# Substitutions in a minibinder against an SMI1/KNR4 family protein

The target is an SMI1/KNR4 family protein from Actinomycetes.

Target sequence: MPVSFSSTGPALDAARLDELAGPGLPAEYWNFMLANNGGALRESAHLPDDSSGTSVRAFLTVDDPQGPAGYDLAHYLKSYAGRYPQGFLPIGVDGSGNLILLDTGYEQPGSVWFWDHEAEADEDEPPRTDNITKIAESFAQFIATLTTELTDAQEEYIRQAAAEATFTPGTYKQDEPFTFD

Starting binder: MINLKNISLEELEAIANIKDDWVFKYKLEKLKGKVKDPKLKKFFQLFLDNGRLPEEAMAEVFGGKSSSKPIPRPKRMRDIRRFLRKLVKYLRK

Every structure and binding outcome here is a computed prediction, not a measurement.

## M58Q

Does M58Q weaken the interaction between binder and target? No, the predicted interaction tightens.

In the binder's fourth helix, M58 rests against target F180. Glutamine keeps that contact, reaches T179 and hydrogen-bonds to the F180 backbone. Its amide can bond where methionine mainly packs, which plausibly explains the gain. This candidate becomes the incumbent, the design to beat.

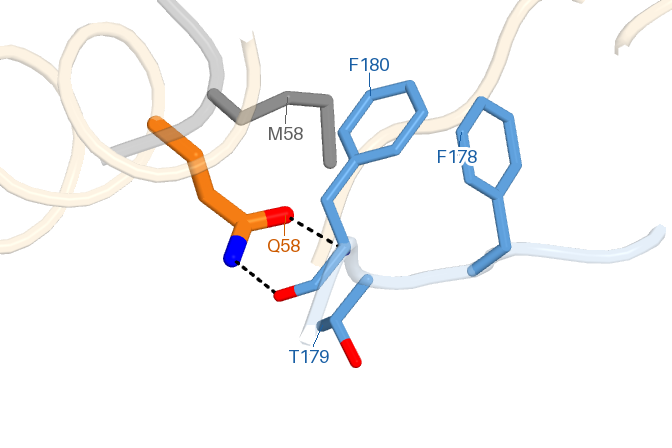
M58Q beside target F178, T179 and F180, with the old side chain gray, the new one orange and target residues blue. Only one of the repeated predictions is pictured each time, with dashes for its possible hydrogen bonds; some don't hold up in repeat predictions, and the text doesn't count them.

## K42L, P74A and L91F

What do K42L, P74A and L91F do to affinity? Nothing meaningful; predicted affinity holds steady.

Binder F91, in the fifth helix, keeps leucine's backbone bond to target K173 and adds packing on K173, Q174 and F178. Meanwhile, binder position 42 leaves target A69, and the loop alanine at 74 only grazes H117, where proline lay against it. Gains and losses may cancel, and the incumbent stays.

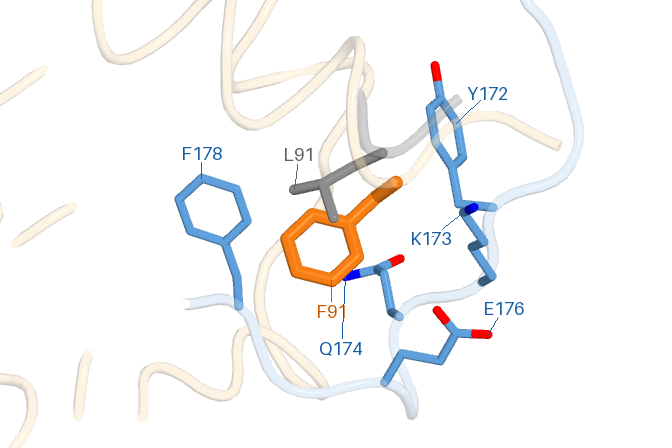
L91F near target K173, Q174 and F178.

## D20E, E29T and L48I

Does binding rise after D20E, E29T and L48I? No, it is predicted to fall.

Binder E20 preserves the hydrogen bond and packing with target Y157, and position 48 remains marginal. In the second helix, T29 touches target S44 but lacks glutamate's hydrogen bond to it. The shorter reach is a possible cause, though no substitution is isolated. None is kept.

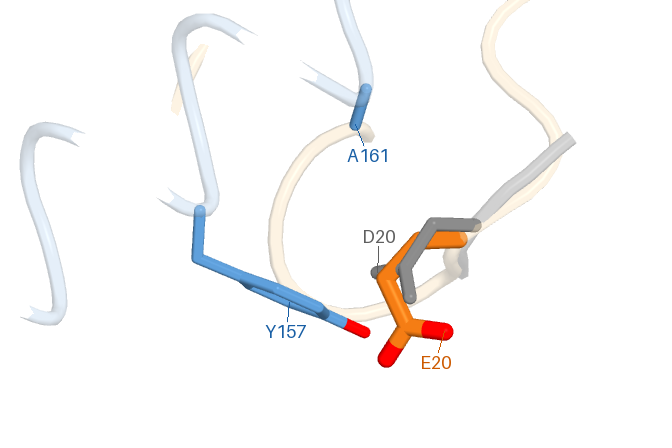
D20E near target Y157 and A161.

## D20F

What is the predicted effect of D20F on binding? Negative, and strongly so.

The binder's loop residue D20 both leans on and hydrogen-bonds to target Y157. With phenylalanine, the complex has no reliable modelled arrangement. A bulky ring that cannot make this bond probably suits the site poorly, and aspartate stays.

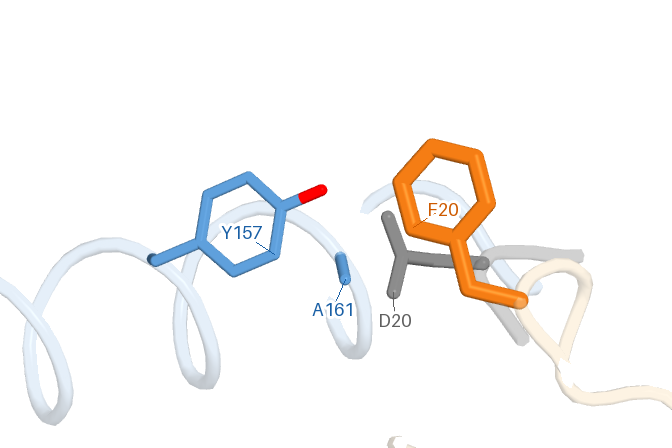
D20F overlaid on the incumbent's complex, near target Y157 and A161.

## K86R

Does K86R weaken or strengthen the binder's grip? Neither; the modelled grip is essentially unchanged.

K86, in the binder's fifth helix, has no consistent partner. Arginine keeps the positive charge and settles against target F180, but the extra contact apparently adds little. The incumbent keeps lysine.

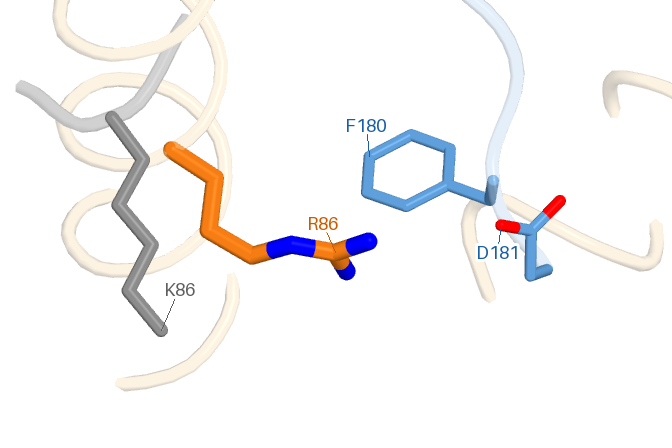
K86R near target F180 and D181.

## E13K, D49E and R76W

For binding, is the candidate with E13K, D49E and R76W an improvement or a regression? A large predicted regression.

In the incumbent, binder E13 lies on target F167 and hydrogen-bonds to Y172, while binder D49 and R76 touch target G95 and E118, respectively. The candidate yields no dependable complex. Reversing the charge at 13 or replacing the charge at 76 with a large ring could be responsible, but the effects cannot be separated. All are dropped.

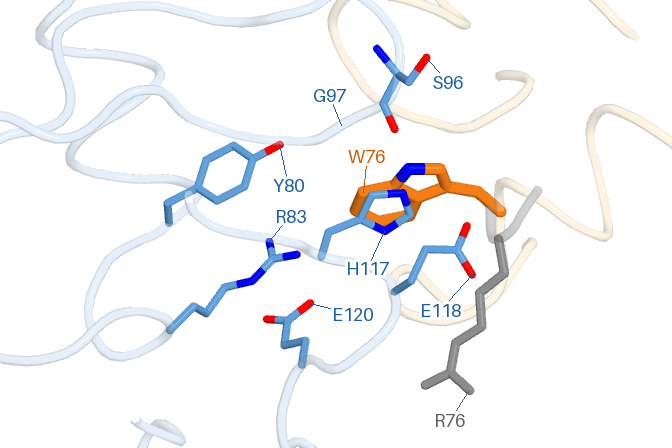
R76W overlaid on the incumbent's complex, near target S96, H117, E118 and E120.

## N3D

Does N3D weaken the interaction? Yes, the modelled interaction is weaker.

N3, in the binder's opening loop, hydrogen-bonds to the backbone of target D175, whereas aspartate finds no stable partner. That bond also vanishes in candidates that match the incumbent, so its loss is an incomplete explanation. A negative charge near the acidic D175 and E176 may be the greater problem. Asparagine stays.

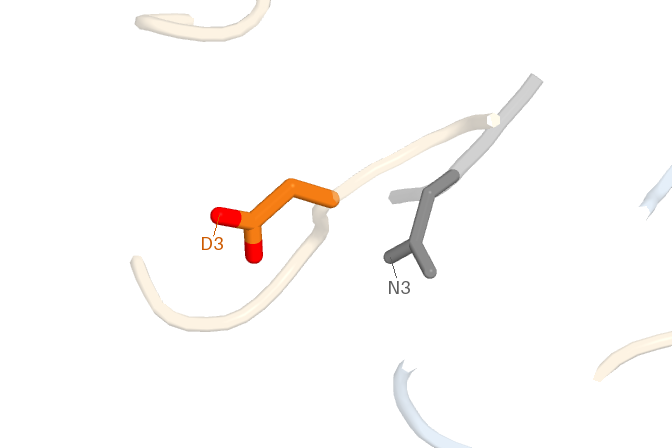
N3D, with the old binder overlaid on the new pose and no target residue close enough to show.

## L4A

What does L4A do to affinity? It lowers predicted affinity.

The binder's loop residue L4 packs against target F178 and bonds through its backbone to Q174. Alanine makes both kinds of contact with Y172 instead. A methyl group probably cannot replace leucine's hydrophobic cover of F178, and leucine is retained.

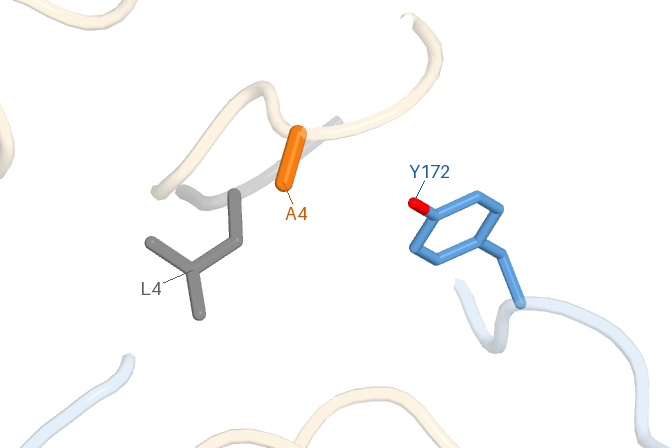
L4A near target Y172, with the old binder overlaid on the new pose.

## R76E

Is binding higher after R76E? No, computed binding falls.

R76, at the start of the binder's fifth helix, lies against target E118. Glutamate instead forms a salt bridge with R57 and touches G95. The binder shifts, and its I2 loses a backbone bond to target F178. A positive side chain likely suits the acidic surroundings of E118 better, despite the new bridge. Arginine stays.

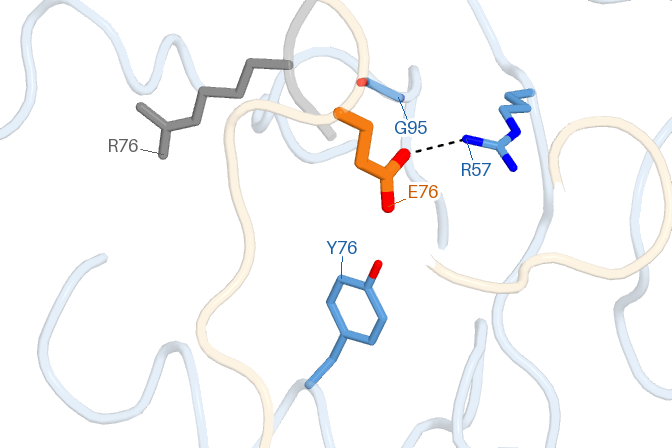
R76E near target R57, Y76 and G95, with the old binder overlaid on the new pose.

## Q58I

What is the expected effect of Q58I on binding? Negative.

Binder I58 still touches target F180 but gives up the T179 contact and the hydrogen bond to the F180 backbone. Both hydrophobic residues tried here, methionine and isoleucine, trail glutamine, which suggests that its polar tip matters. Q58 remains.

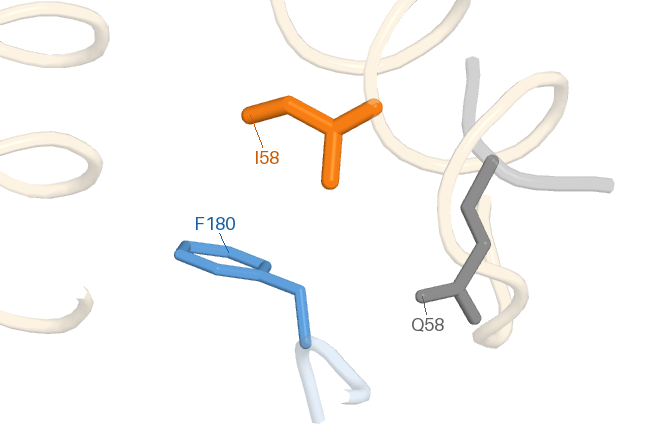
Q58I near target F180, with the old binder overlaid on the new pose.

## K5Y, P54I and R73Y

Do K5Y, P54I and R73Y loosen or tighten the binder's hold? Neither; the predicted hold is about the same.

Binder positions 5 and 54 lose touch with target D175 and F180, respectively. In the binder's long loop, Y73 gives up arginine's salt bridge to target E120, yet packs along R83, E120, D122 and E123 without placing a like charge beside R83. These changes may offset one another or simply matter little. The incumbent stands.

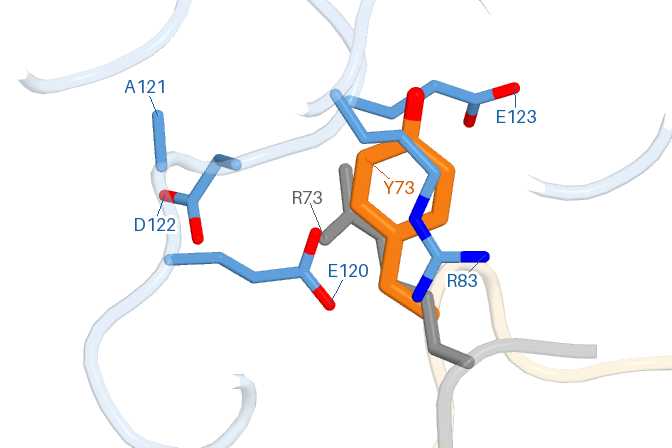
R73Y among target R83, E120, D122 and E123.

## K32Y, R92S and K93Y

Do K32Y, R92S and K93Y improve on the incumbent's binding or set it back? They set it back, by prediction.

Binder position 32 has little contact either way. At the binder's end, S92 touches target G170 but loses arginine's bond to the T168 backbone and its packing on Y172. Binder Y93 keeps the backbone bond to target T171 without lysine's packing along T171, Y172 and K173. The thinner contact may explain the decline, though the substitutions are untested separately. None is kept.

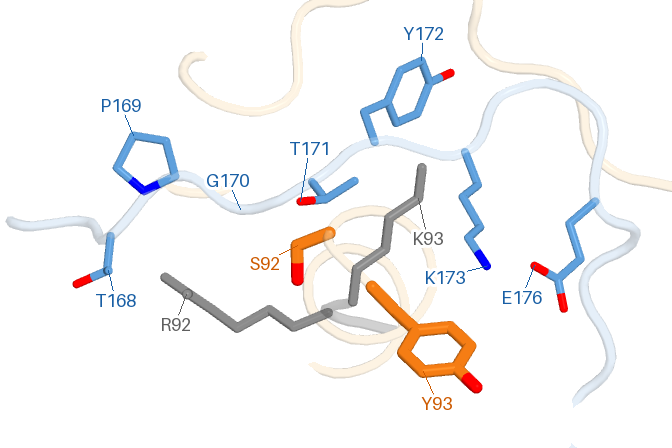
R92S and K93Y along target T168 to K173.

## F24L, K25G and Y90K

Do F24L, K25G and Y90K weaken the interaction? No, it is predicted to tighten.

In the fifth helix, binder K90 loses tyrosine's backbone bond to target K173, but still packs on F178 and adds a salt bridge to D181. Lysine's hydrocarbon stem and charged tip suit such neighbors. In the second helix, binder position 24 makes no regular contact either way, while G25 surrenders lysine's bonds to target G53, S55 and D94.

The binder also shifts, so the gain cannot be assigned to the new bridge alone. All three substitutions pass into the new incumbent.

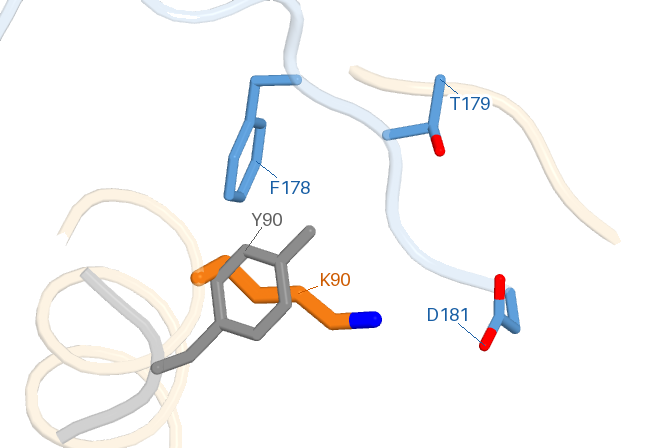
Y90K near target F178, T179 and D181, with the old binder overlaid on the new pose.

## E13K, A14Y and D21N

What do E13K, A14Y and D21N do to affinity? They sharply lower predicted affinity.

Two changes look helpful: binder Y14 extends its packing from target F167 to A162 and A165, and binder N21 replaces a like-charge encounter with target E118 by a hydrogen bond. However, K13 in the first helix loses glutamate's packing on target F167 and T168 and its bond to the T168 backbone. Both candidates containing E13K fare much worse, which makes it a suspect without isolating it. The incumbent stays.

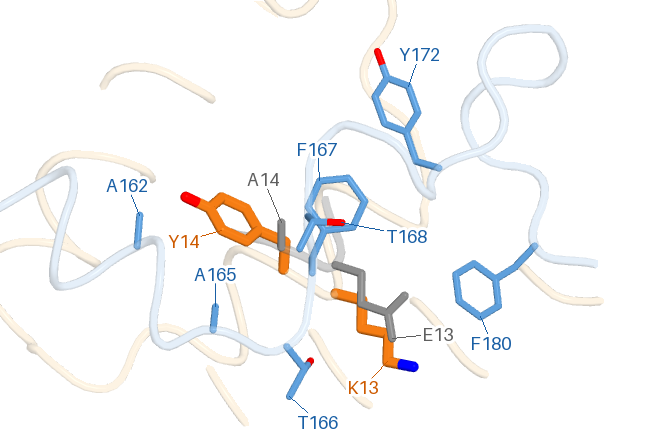
E13K and A14Y near target A162, A165, F167 and T168.

## G51H

Does binding increase with G51H? No, it drops in the model.

The binder's loop residue G51 just brushes target A69 and Y71. Histidine reaches V93, but neighboring binder residues N50 and R52 lose their packing on target Q66 and A69. The loop may need glycine's small size or flexibility, and G51 is retained.

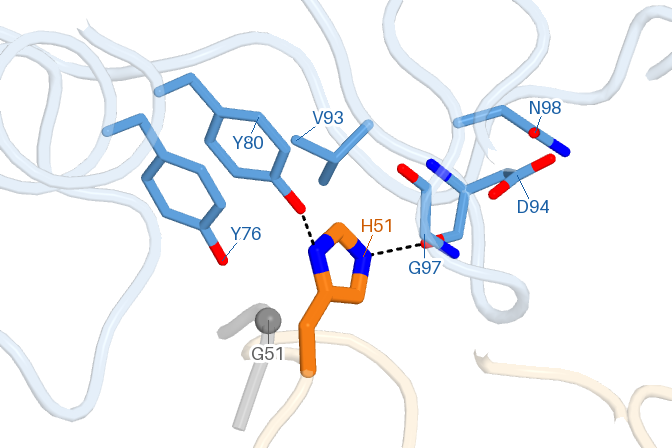
G51H near target Y76, Y80 and V93, with the old binder overlaid on the new pose.

## R76Q

How is R76Q expected to affect binding? Negatively.

In this incumbent, binder R76 hydrogen-bonds to the backbone of target G95, which the shorter, neutral glutamine hardly reaches. Together with R76E, this suggests that arginine's length and positive charge both help. It stays.

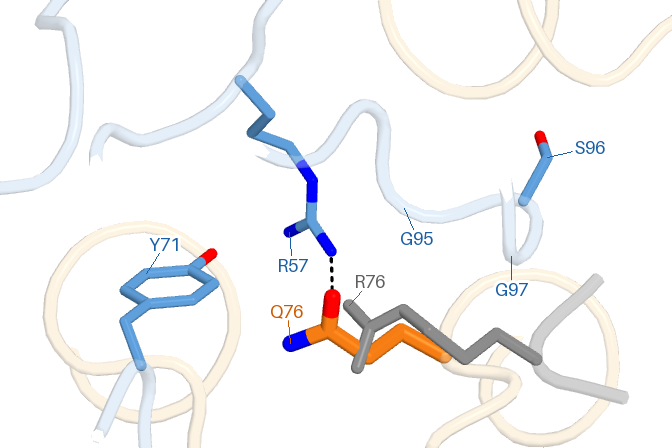
R76Q near target R57, G95 and S96.

## I2L, E29K and R73Y

Do I2L, E29K and R73Y weaken or strengthen the grip? They greatly weaken the predicted grip.

No trustworthy complex emerges. In the incumbent, binder I2 packs on target F178, and binder R73 pairs with target E120. Binder E29 hydrogen-bonds to target S44 and forms a salt bridge with R57, so lysine there would face a like charge. That is a plausible cause, especially as R73Y is tolerated in an earlier combination, but it is not isolated. All are discarded.

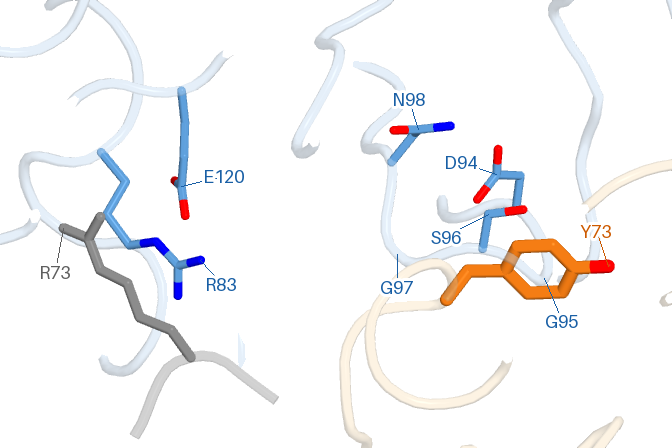
R73Y overlaid on the incumbent's complex, near target R83, S96 and E120.

## R73E

Is R73E an improvement or a regression in binding? Neither; it is predicted to perform on par.

Binder R73 loses its salt bridge to target E120 and its bond to the A121 backbone, but also its unfavorable closeness to R83. Glutamate instead packs against and hydrogen-bonds to target Y76. The loop seems able to exchange partners at little cost. The incumbent stands.

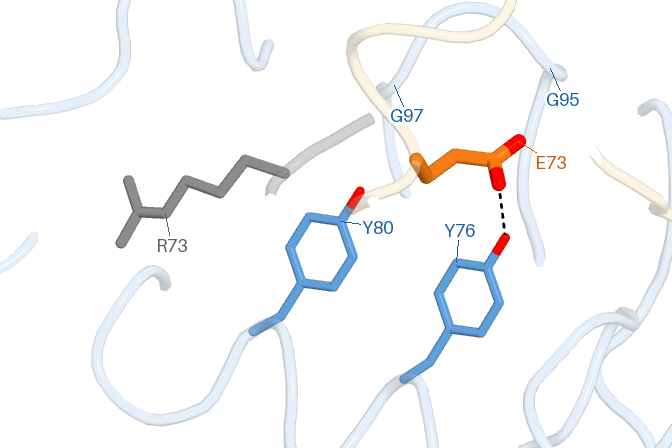
R73E near target Y76 and Y80, with the old binder overlaid on the new pose.

## What the target asks of a binder

The best design carries F24L, K25G, M58Q and Y90K. Its predicted binding is far better than that of the starting binder, and its interface is modelled with confidence.

Final binder: MINLKNISLEELEAIANIKDDWVLGYKLEKLKGKVKDPKLKKFFQLFLDNGRLPEEAQAEVFGGKSSSKPIPRPKRMRDIRRFLRKLVKKLRK

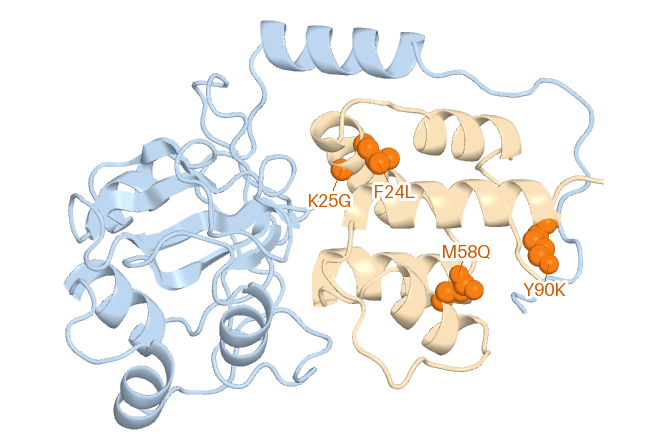
The final complex, with the target pale blue, the binder pale orange and side chains that differ from the start as orange spheres.

The predictions favor hydrophobic cover for the target's aromatic tail. Binder I2, F62, L87 and L91 meet target F178, while binder F62 and F83 meet F180. Long side chains with polar tips suit the edges: glutamine at binder position 58 and, less certainly, lysine at 90, beside target D181.

On the target's helix, Y157 and I158 are covered by binder W22, V23 and Y26, whose roles are seen only in the modelled contacts. Beside them, the predictions favor a small hydrogen-bonding residue, binder D20, against target Y157. They also favor arginine at binder position 76, near target G95. Evidence from combined substitutions supports glutamate at binder 13, by target F167 and T168, and at binder 29, by target S44 and R57, along with the terminal R92 and K93.

The changes to avoid in the binder, on these predictions, are a bulky ring at 20 or 51, an acid at 3 or 76, trimming L4, shortening and neutralizing R76, a purely hydrophobic residue at 58, and probably lysine at 13 or 29. Positions 73 and 86 tolerate some variation.